An exposed β-strand flanked by helices poses a mixed chemical problem for a binder: backbone groups need hydrogen-bond partners, nonpolar side chains need cover, and nearby charges must be paired or left in water. The target here, an archaeal peptidyl-tRNA hydrolase, presented such a surface to a 126-residue nanobody.

Target sequence: MYEQVIIIRNDLKMGKGKIAAQASHAAIQAFLHAEKICPDVVKKWMNEGQKKVVLKVNSESELLEVFKNANIEGLPVGLIRDAGRTQIASGTLTAVGIGPEKEEKISKITKDLKLL

Starting nanobody: DVQLVESGGGLVQAGGSLRVSCAASGRTSSIYAIGWFRQAPGKEREFVAAITWKGGSTYYADSVKGRFTISRDSAKNTVYLQMNSLKPEDTAVYYCAAMGNVHNPDYGRSYLYVYWGQGTQVTVSS

Predicted complex (target, then binder):
């Protein structure tokens, strides 16, 4: 089973619309990476309905650790730095997208994270 | 994994020139930019220059604008930093680093760089 995982900074207390926008950025950023490094995985995930799971972290350092670990594991990954147009300061790190990839590969990075 | 190896450091007199190189290997498809940072003894590491892996856009710290040029040879997976008009204040260990996939990056922020080289010493004598 293939999935994409989106990790959101819950500590930022972003409103629903901002969360949706940041999650969308993360989904696209990770997808573009996946198209470059594992296009066959992308095709399978697309055909299965583009499963997504949204998780949370409570700090910038937790978010950066997830980003770093996903890179080291060779997973498709993207980090979102907000432009500062609404609600939070410019340059804030808000989200990470991982995948699409096999669930068991992503869970190495995300197994201890909670659902948003 | 991504590995970065710097070379070309050395001793040079003030006003002189030096070129340092950063060779990238491994999963280079995970590289979105290469940056050069430097650290002098007793000082914090500071941004010098960066170049995007795709497109080749360049960014420079104010302290090196007009003197340093960053460039890339995509065929060799190698990034160069040409350093002209060197000053004693340019003396430092120069590190190359690879930025991961970041939306709206700030190329001068070291915490966005996932992979780091071991550094090469540049010494500028007066």
């Amino acid at each position: 089973m293939y999935e994409q995982v989106i990790i959101i900074r819950n500590d930022l207390k972003m409103g629903k619309g901002k969360i949706a926008a940041q999650a969308s950025h993360a989904a696209i950023q990770a997808f573009l990476h996946a198209e470059k490094i594992c296009p066959d995985v992308v095709k399978k995930w697309m055909n299965e309905g583009q499963k997504k799971v949204v998780l949370k972290v409570n700090s910038e350092s937790e978010l950066l650790e997830v980003f770093k670990n996903a890179n080291i594991e060779g997973l498709p990954v993207g980090l979102i730095r907000d432009a500062g147009r609404t609600q939070i300061a410019s340059g804030t790190l808000t989200a990470v997208g991982i995948g699409p990839e096999k669930e068991e590969k992503i869970s190495k990075i995300t197994k201890d994270l909670k659902l948003l | 994994d991504v590995q970065l190896v710097e070379s070309g450091g050395g001793l040079v007199q003030a006003g002189g020139s030096l070129r340092v190189s950063c060779a990238a290997s491994g999963r280079t498809s995970s590289i979105y930019a290469i940056g050069w940072f430097r650290q002098a003894p007793g000082k914090e590491r500071e941004f010098v220059a960066a170049i995007t892996w795709k497109g080749g856009s360049t960014y420079y710290a104010d302290s090196v604008k007009g003197r340093f040029t960053i460039s890339r040879d995509s065929a060799k997976n190698t990034v160069y930093l040409q350093m002209n008009s060197l000053k004693p204040e340019d003396t430092a260990v120069y590190y190359c680093a690879a930025m991961g996939n970041v939306h709206n990056p700030d190329y001068g922020r070291s915490y966005l760089y996932v992979y780091w080289g071991q550094g090469t010493q540049v010494t500028v004598s007066s």

All structures and outcomes were computed rather than measured, with each effect on binding inferred from a predicted model of the complex. Numbering runs sequentially along each chain and follows no antibody scheme. Each candidate was made from the best design so far, called the parent.

The first candidate combined S29I in CDR1 with Y115F in CDR3, and the target was predicted to find it a tighter partner than the starting design. Serine had only grazed the target's H33, K36 and I37, whereas isoleucine packed against K36, whose long carbon stem can suit a nonpolar neighbour. Phenylalanine kept the ring against target N71 but gave up tyrosine's hydrogen bond to that residue's backbone. Elsewhere, binder S30 gained a hydrogen bond to target H33, and binder H103 lost its packing on target H25. Neither substitution could be credited alone, and both were carried forward.

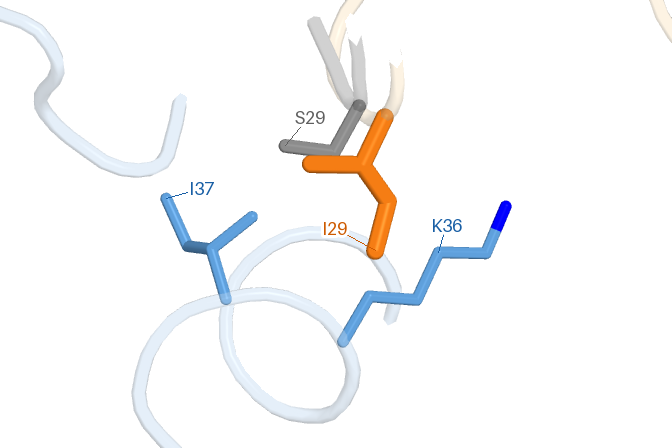
The binder's S29I is shown with target K36 and I37, the old side chain in gray, the new one in orange and the target's residues in blue. These views use one predicted model apiece and draw its polar contacts as dashes; the text counts only contacts that most of the models share.

The L112R variant, altered in CDR3, performed far worse than the parent in the prediction. Leucine had lain in light contact with the target's F67, L79 and L93. With arginine, the nanobody could not be placed reliably, so there were no new contacts to interpret. A long, charged side chain was plausibly hard to accommodate beside that nonpolar patch.

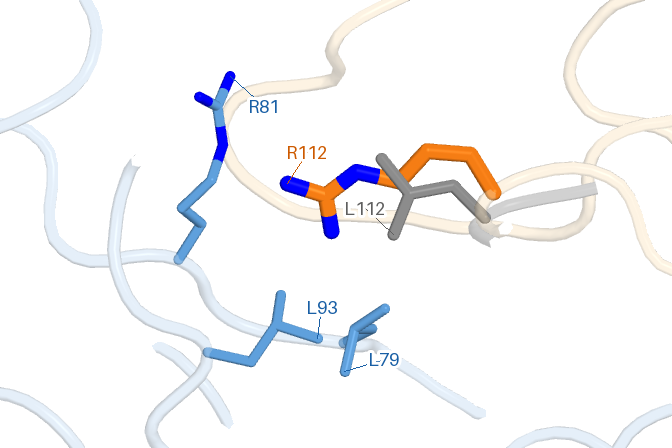
The binder's L112R is shown with target L79, R81 and L93.

Next came S30G with F115L, by the model's reckoning a weaker binder than the parent. Glycine lacked the hydroxyl that had bonded to target H33, and leucine made no lasting contact where the phenyl ring had rested on target N71. Binder R27 also lost its packing against target G74. Each substitution removed an interaction, so either could have caused the decline.

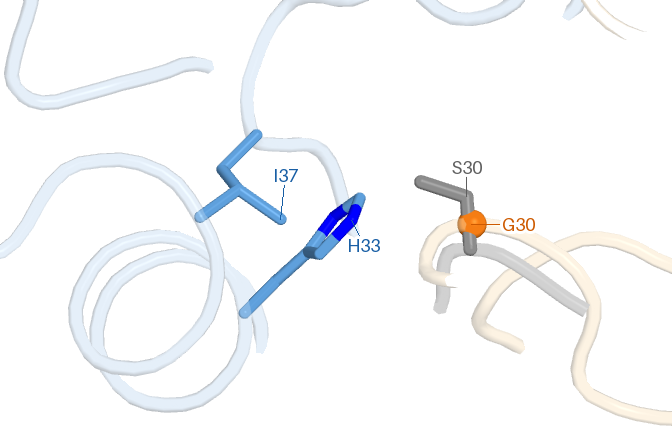
The binder's S30G is shown with target H33 and I37.

With Y32H in CDR1 and D106S in CDR3, predicted binding went down. The parent's tyrosine had only brushed target H33 and K36, and histidine found no steady partner. Aspartate had formed a salt bridge with target R81, which the neutral serine scarcely reached. Weakened contact with that arginine seemed the likelier cause, although the pair did not separate the two effects.

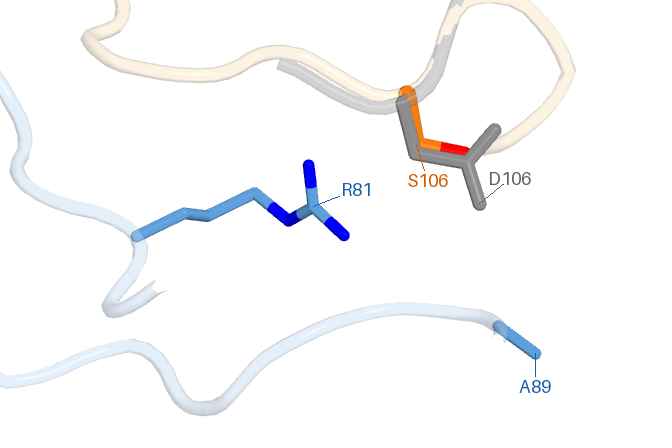
The binder's D106S is shown with target R81 and A89.

N101M, in CDR3, was expected to give the target a looser partner. Asparagine had hydrogen-bonded to the backbone of target Q29 and V77 and to the Q29 side chain, while packing against both residues and G78. Methionine kept the main-chain hydrogen bond with target L79, but its side chain lay against target H33 instead. A small amide can both donate and accept hydrogen bonds, and nonpolar contact apparently could not replace that network.

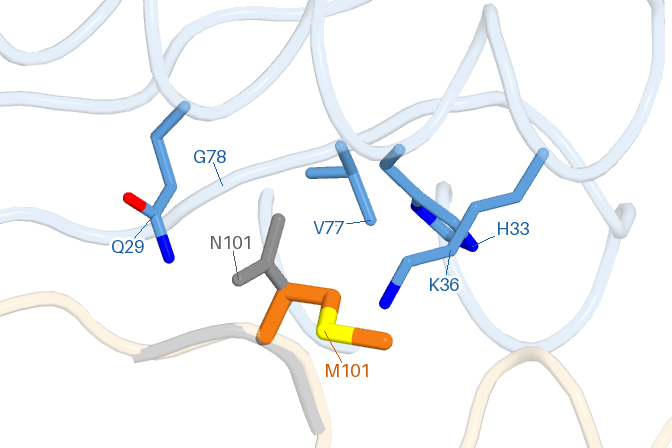
The binder's N101M is shown with target Q29, H33, K36, V77 and G78.

A candidate carrying G100I and D106E, both in CDR3, fared far worse than the parent in the calculation. Glutamate preserved the salt bridge with target R81, and isoleucine packed against target N71, which glycine had hardly touched. However, binder N101 lost its hydrogen bond to the side chain of target Q29 and its packing on G78. Binder I29 also came off target K36, and binder R109 approached the like charge of target R81. Branched bulk at position 100 may have displaced the loop, though the longer acid could have contributed.

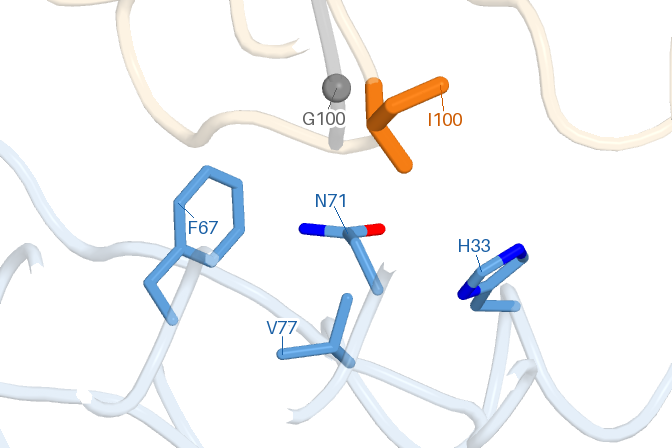
The binder's G100I is shown with target H33, F67, N71 and V77.

The model rated D106Y a weaker binder than the parent. The salt bridge to target R81 gave way to a glancing contact from tyrosine. Binder H103 regained its packing on target H25, while binder R27 lost its own on target G74. This single substitution suggested that a small acid suited the place beside the arginine better than a large neutral ring.

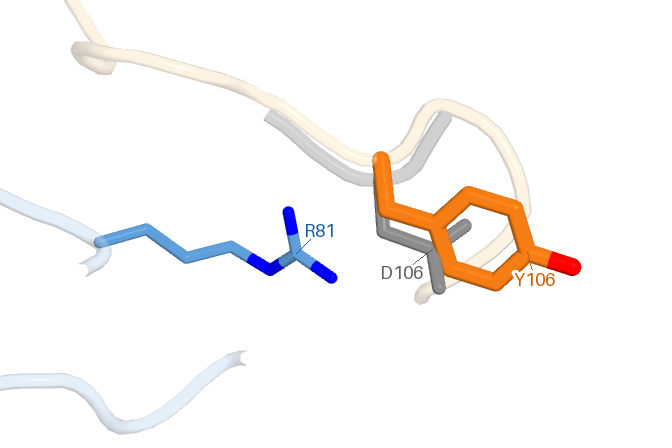
The binder's D106Y is shown with target R81.

Y111D, in CDR3, sent predicted binding up relative to the parent. Tyrosine had packed against target L64 and L93. Aspartate kept the L64 contact but sat near target E60, which would ordinarily repel it. The likely compensation came from binder R109, which now formed a salt bridge with that glutamate and lay against target L93. Meanwhile, binder D106 exchanged its salt bridge with target R81 for simple packing. The benefit thus appeared to come through rearranged neighbours, and Y111D joined S29I and Y115F in the parent.

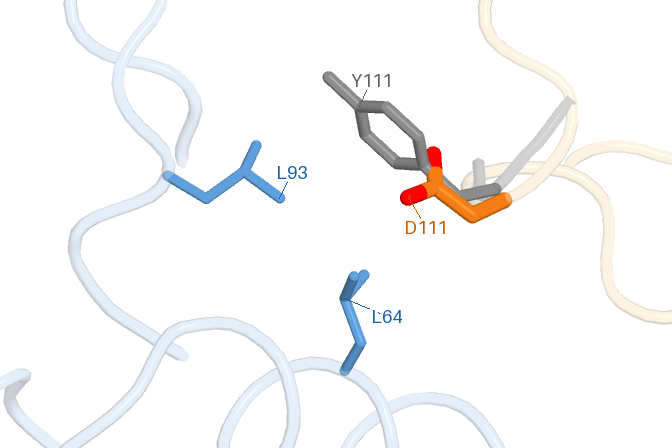
The binder's Y111D is shown with target L64 and L93.

With Y32G, the target was predicted to find the nanobody an essentially unchanged partner. Tyrosine's faint contacts with target H33 and K36 disappeared, and binder K54 came near the like charge of that lysine. The ring evidently contributed little in this design, but removing it offered no clear gain, so the parent was kept.

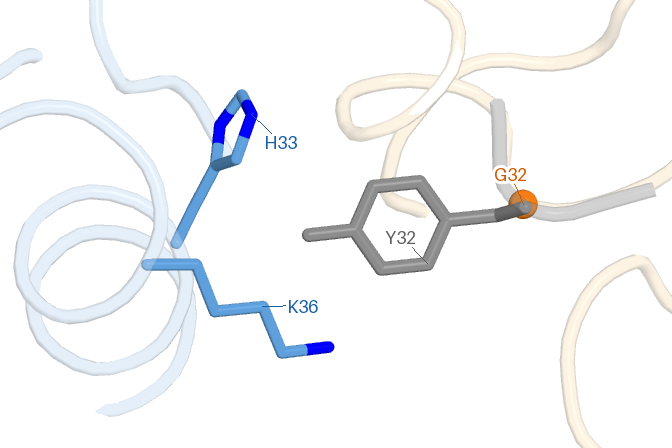
The binder's Y32G is shown with target H33 and K36.

The CDR3 variant P105I performed worse than the parent in the model. Proline and isoleucine both only skimmed target R81. Around that arginine, binder N104 gained packing and binder D106 recovered its salt bridge, but binder R109 brought a positive charge close. These mixed changes did not clearly explain the result. Proline restricts the backbone, so its value may have lain in shaping the loop.

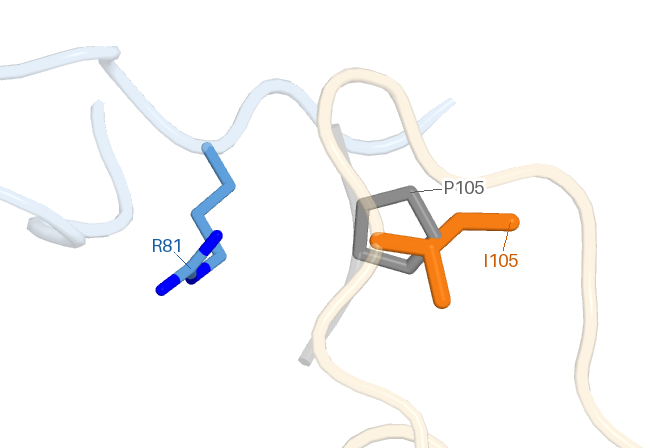
The binder's P105I is shown with target R81.

I29V together with L112I gave, by the model's estimate, about as good a binder as the parent. The shorter valine lost the packing on target K36 and just reached I37. At binder position 112, leucine had by now settled against target L93, whereas isoleucine made only light contact with target L64, F67 and L79. These conservative nonpolar substitutions seemed tolerable as a pair, but they were not adopted.

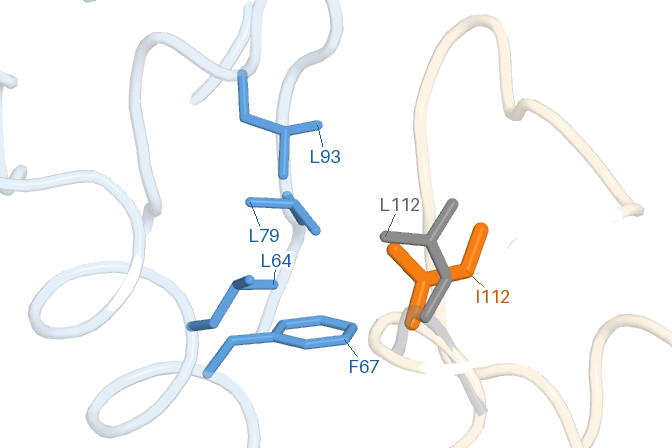
The binder's L112I is shown with target L64, F67, L79 and L93.

With S30L and G100A on the binder, computed binding fell. Leucine could not reproduce serine's hydrogen bond to target H33. Alanine gained packing against target F67, but binder V114 lost its contact with target K68. Both positions had also been changed in earlier candidates that did worse, which hinted at a preference for serine and glycine, although neither was ever varied alone.

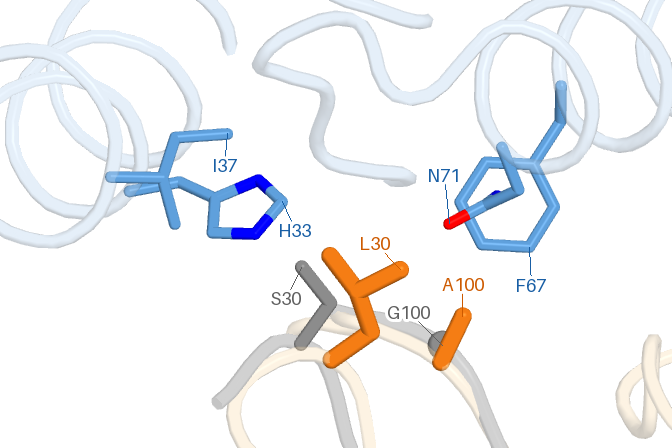
The binder's S30L and G100A are shown with target H33, I37, F67 and N71.

R27K, in CDR1, was predicted to leave the target with much the same partner. In this parent the arginine made only marginal contact with target G74, and lysine did likewise. Exchanging one flexible positive side chain for another at the rim apparently mattered little, and the parent stood.

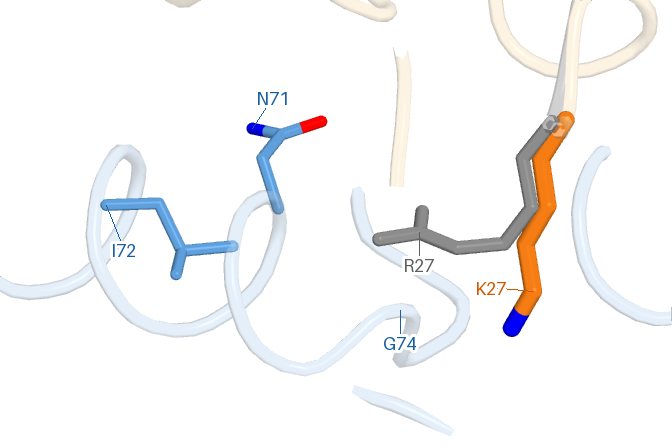
The binder's R27K is shown with target N71, I72 and G74.

Against the target, the CDR3 variant V114F was computed to perform far worse than the parent. Phenylalanine packed against the same target residues as valine: F67, K68 and N71. The losses appeared elsewhere, as binder S30 gave up its hydrogen bond to target H33, and binder R109 and D111 came away from target L93 and L64, respectively. The larger ring probably propped the two surfaces apart.

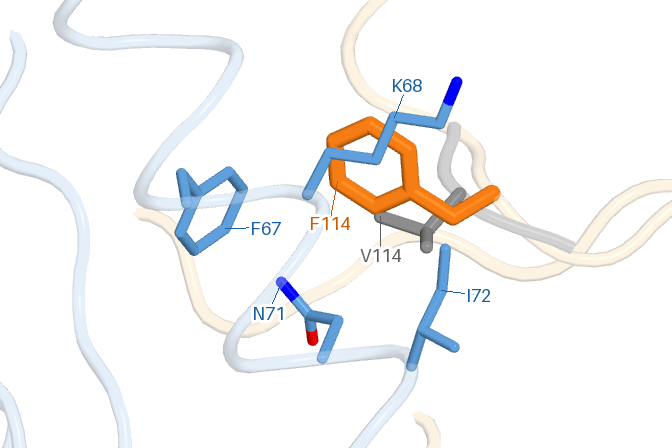
The binder's V114F is shown with target F67, K68, N71 and I72.

The model judged R109K with L112N a weaker binder than the parent. Arginine had paired with target E60 and packed against L93, but lysine, despite its equal charge, held no steady contact. Asparagine lost leucine's packing on target L93 and only grazed R81. A new backbone hydrogen bond from binder I29 to target K36 and renewed packing of binder H103 on target H25 did not compensate. Losing the salt bridge, the nonpolar cover or both could explain the decline.

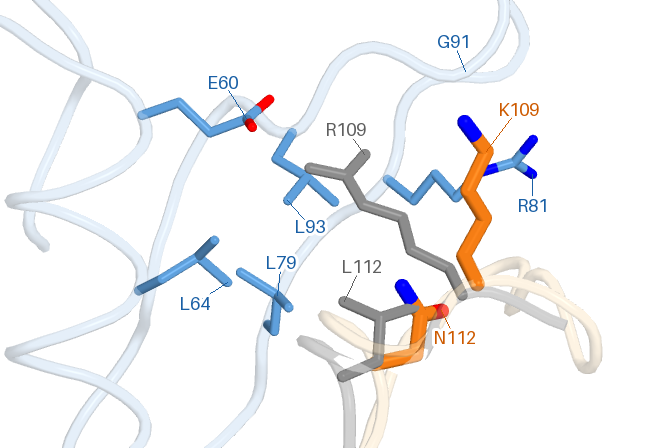
The binder's R109K and L112N are shown with target E60, L64, L79, R81, G91 and L93.

The best design overall carried S29I, Y111D and Y115F. It was predicted to bind far better than the starting nanobody, and its interface was modelled with confidence.

Final sequence: DVQLVESGGGLVQAGGSLRVSCAASGRTISIYAIGWFRQAPGKEREFVAAITWKGGSTYYADSVKGRFTISRDSAKNTVYLQMNSLKPEDTAVYYCAAMGNVHNPDYGRSDLYVFWGQGTQVTVSS

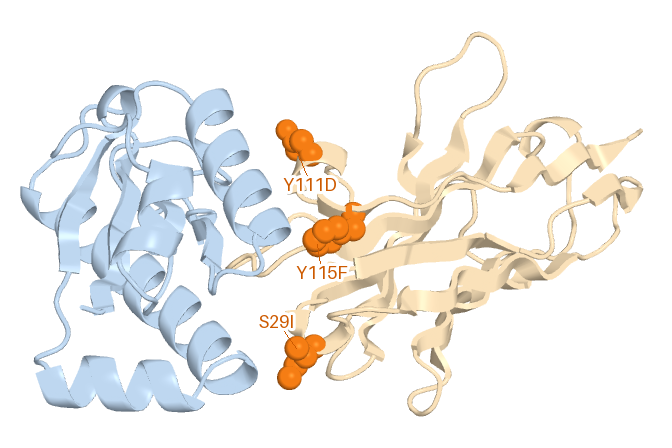
The whole final complex is shown with the target in pale blue, the binder in pale orange and the side chains changed by S29I, Y111D and Y115F as orange spheres.

Taken together, the predictions favored a CDR3 whose residues 101 to 104 hydrogen-bonded along the target's strand at L79 and R81. Within that stretch, the preferred side chain at binder position 101 was a small amide that could engage target Q29 and V77, while binder V102 covered target F67 and L79. Nearby, they favored nonpolar side chains of modest size, with binder V114 against the target's helix at F67, K68 and N71, and leucine or isoleucine at binder position 112. Binder R109 paired with target E60 once aspartate occupied binder position 111. Aspartate also remained the choice at binder position 106, although its salt bridge was not required.

At the edges, the favored design placed binder I29 on target K36, binder S30 in a hydrogen bond with target H33, and binder F115 on target N71, all on evidence from paired substitutions. Binder positions 27 and 32 each tolerated a change. The predictions argued against a large ring at binder position 114 or 106, arginine at 112, methionine at 101 and isoleucine in place of P105, and, less certainly, against added bulk at G100 or lysine in place of R109.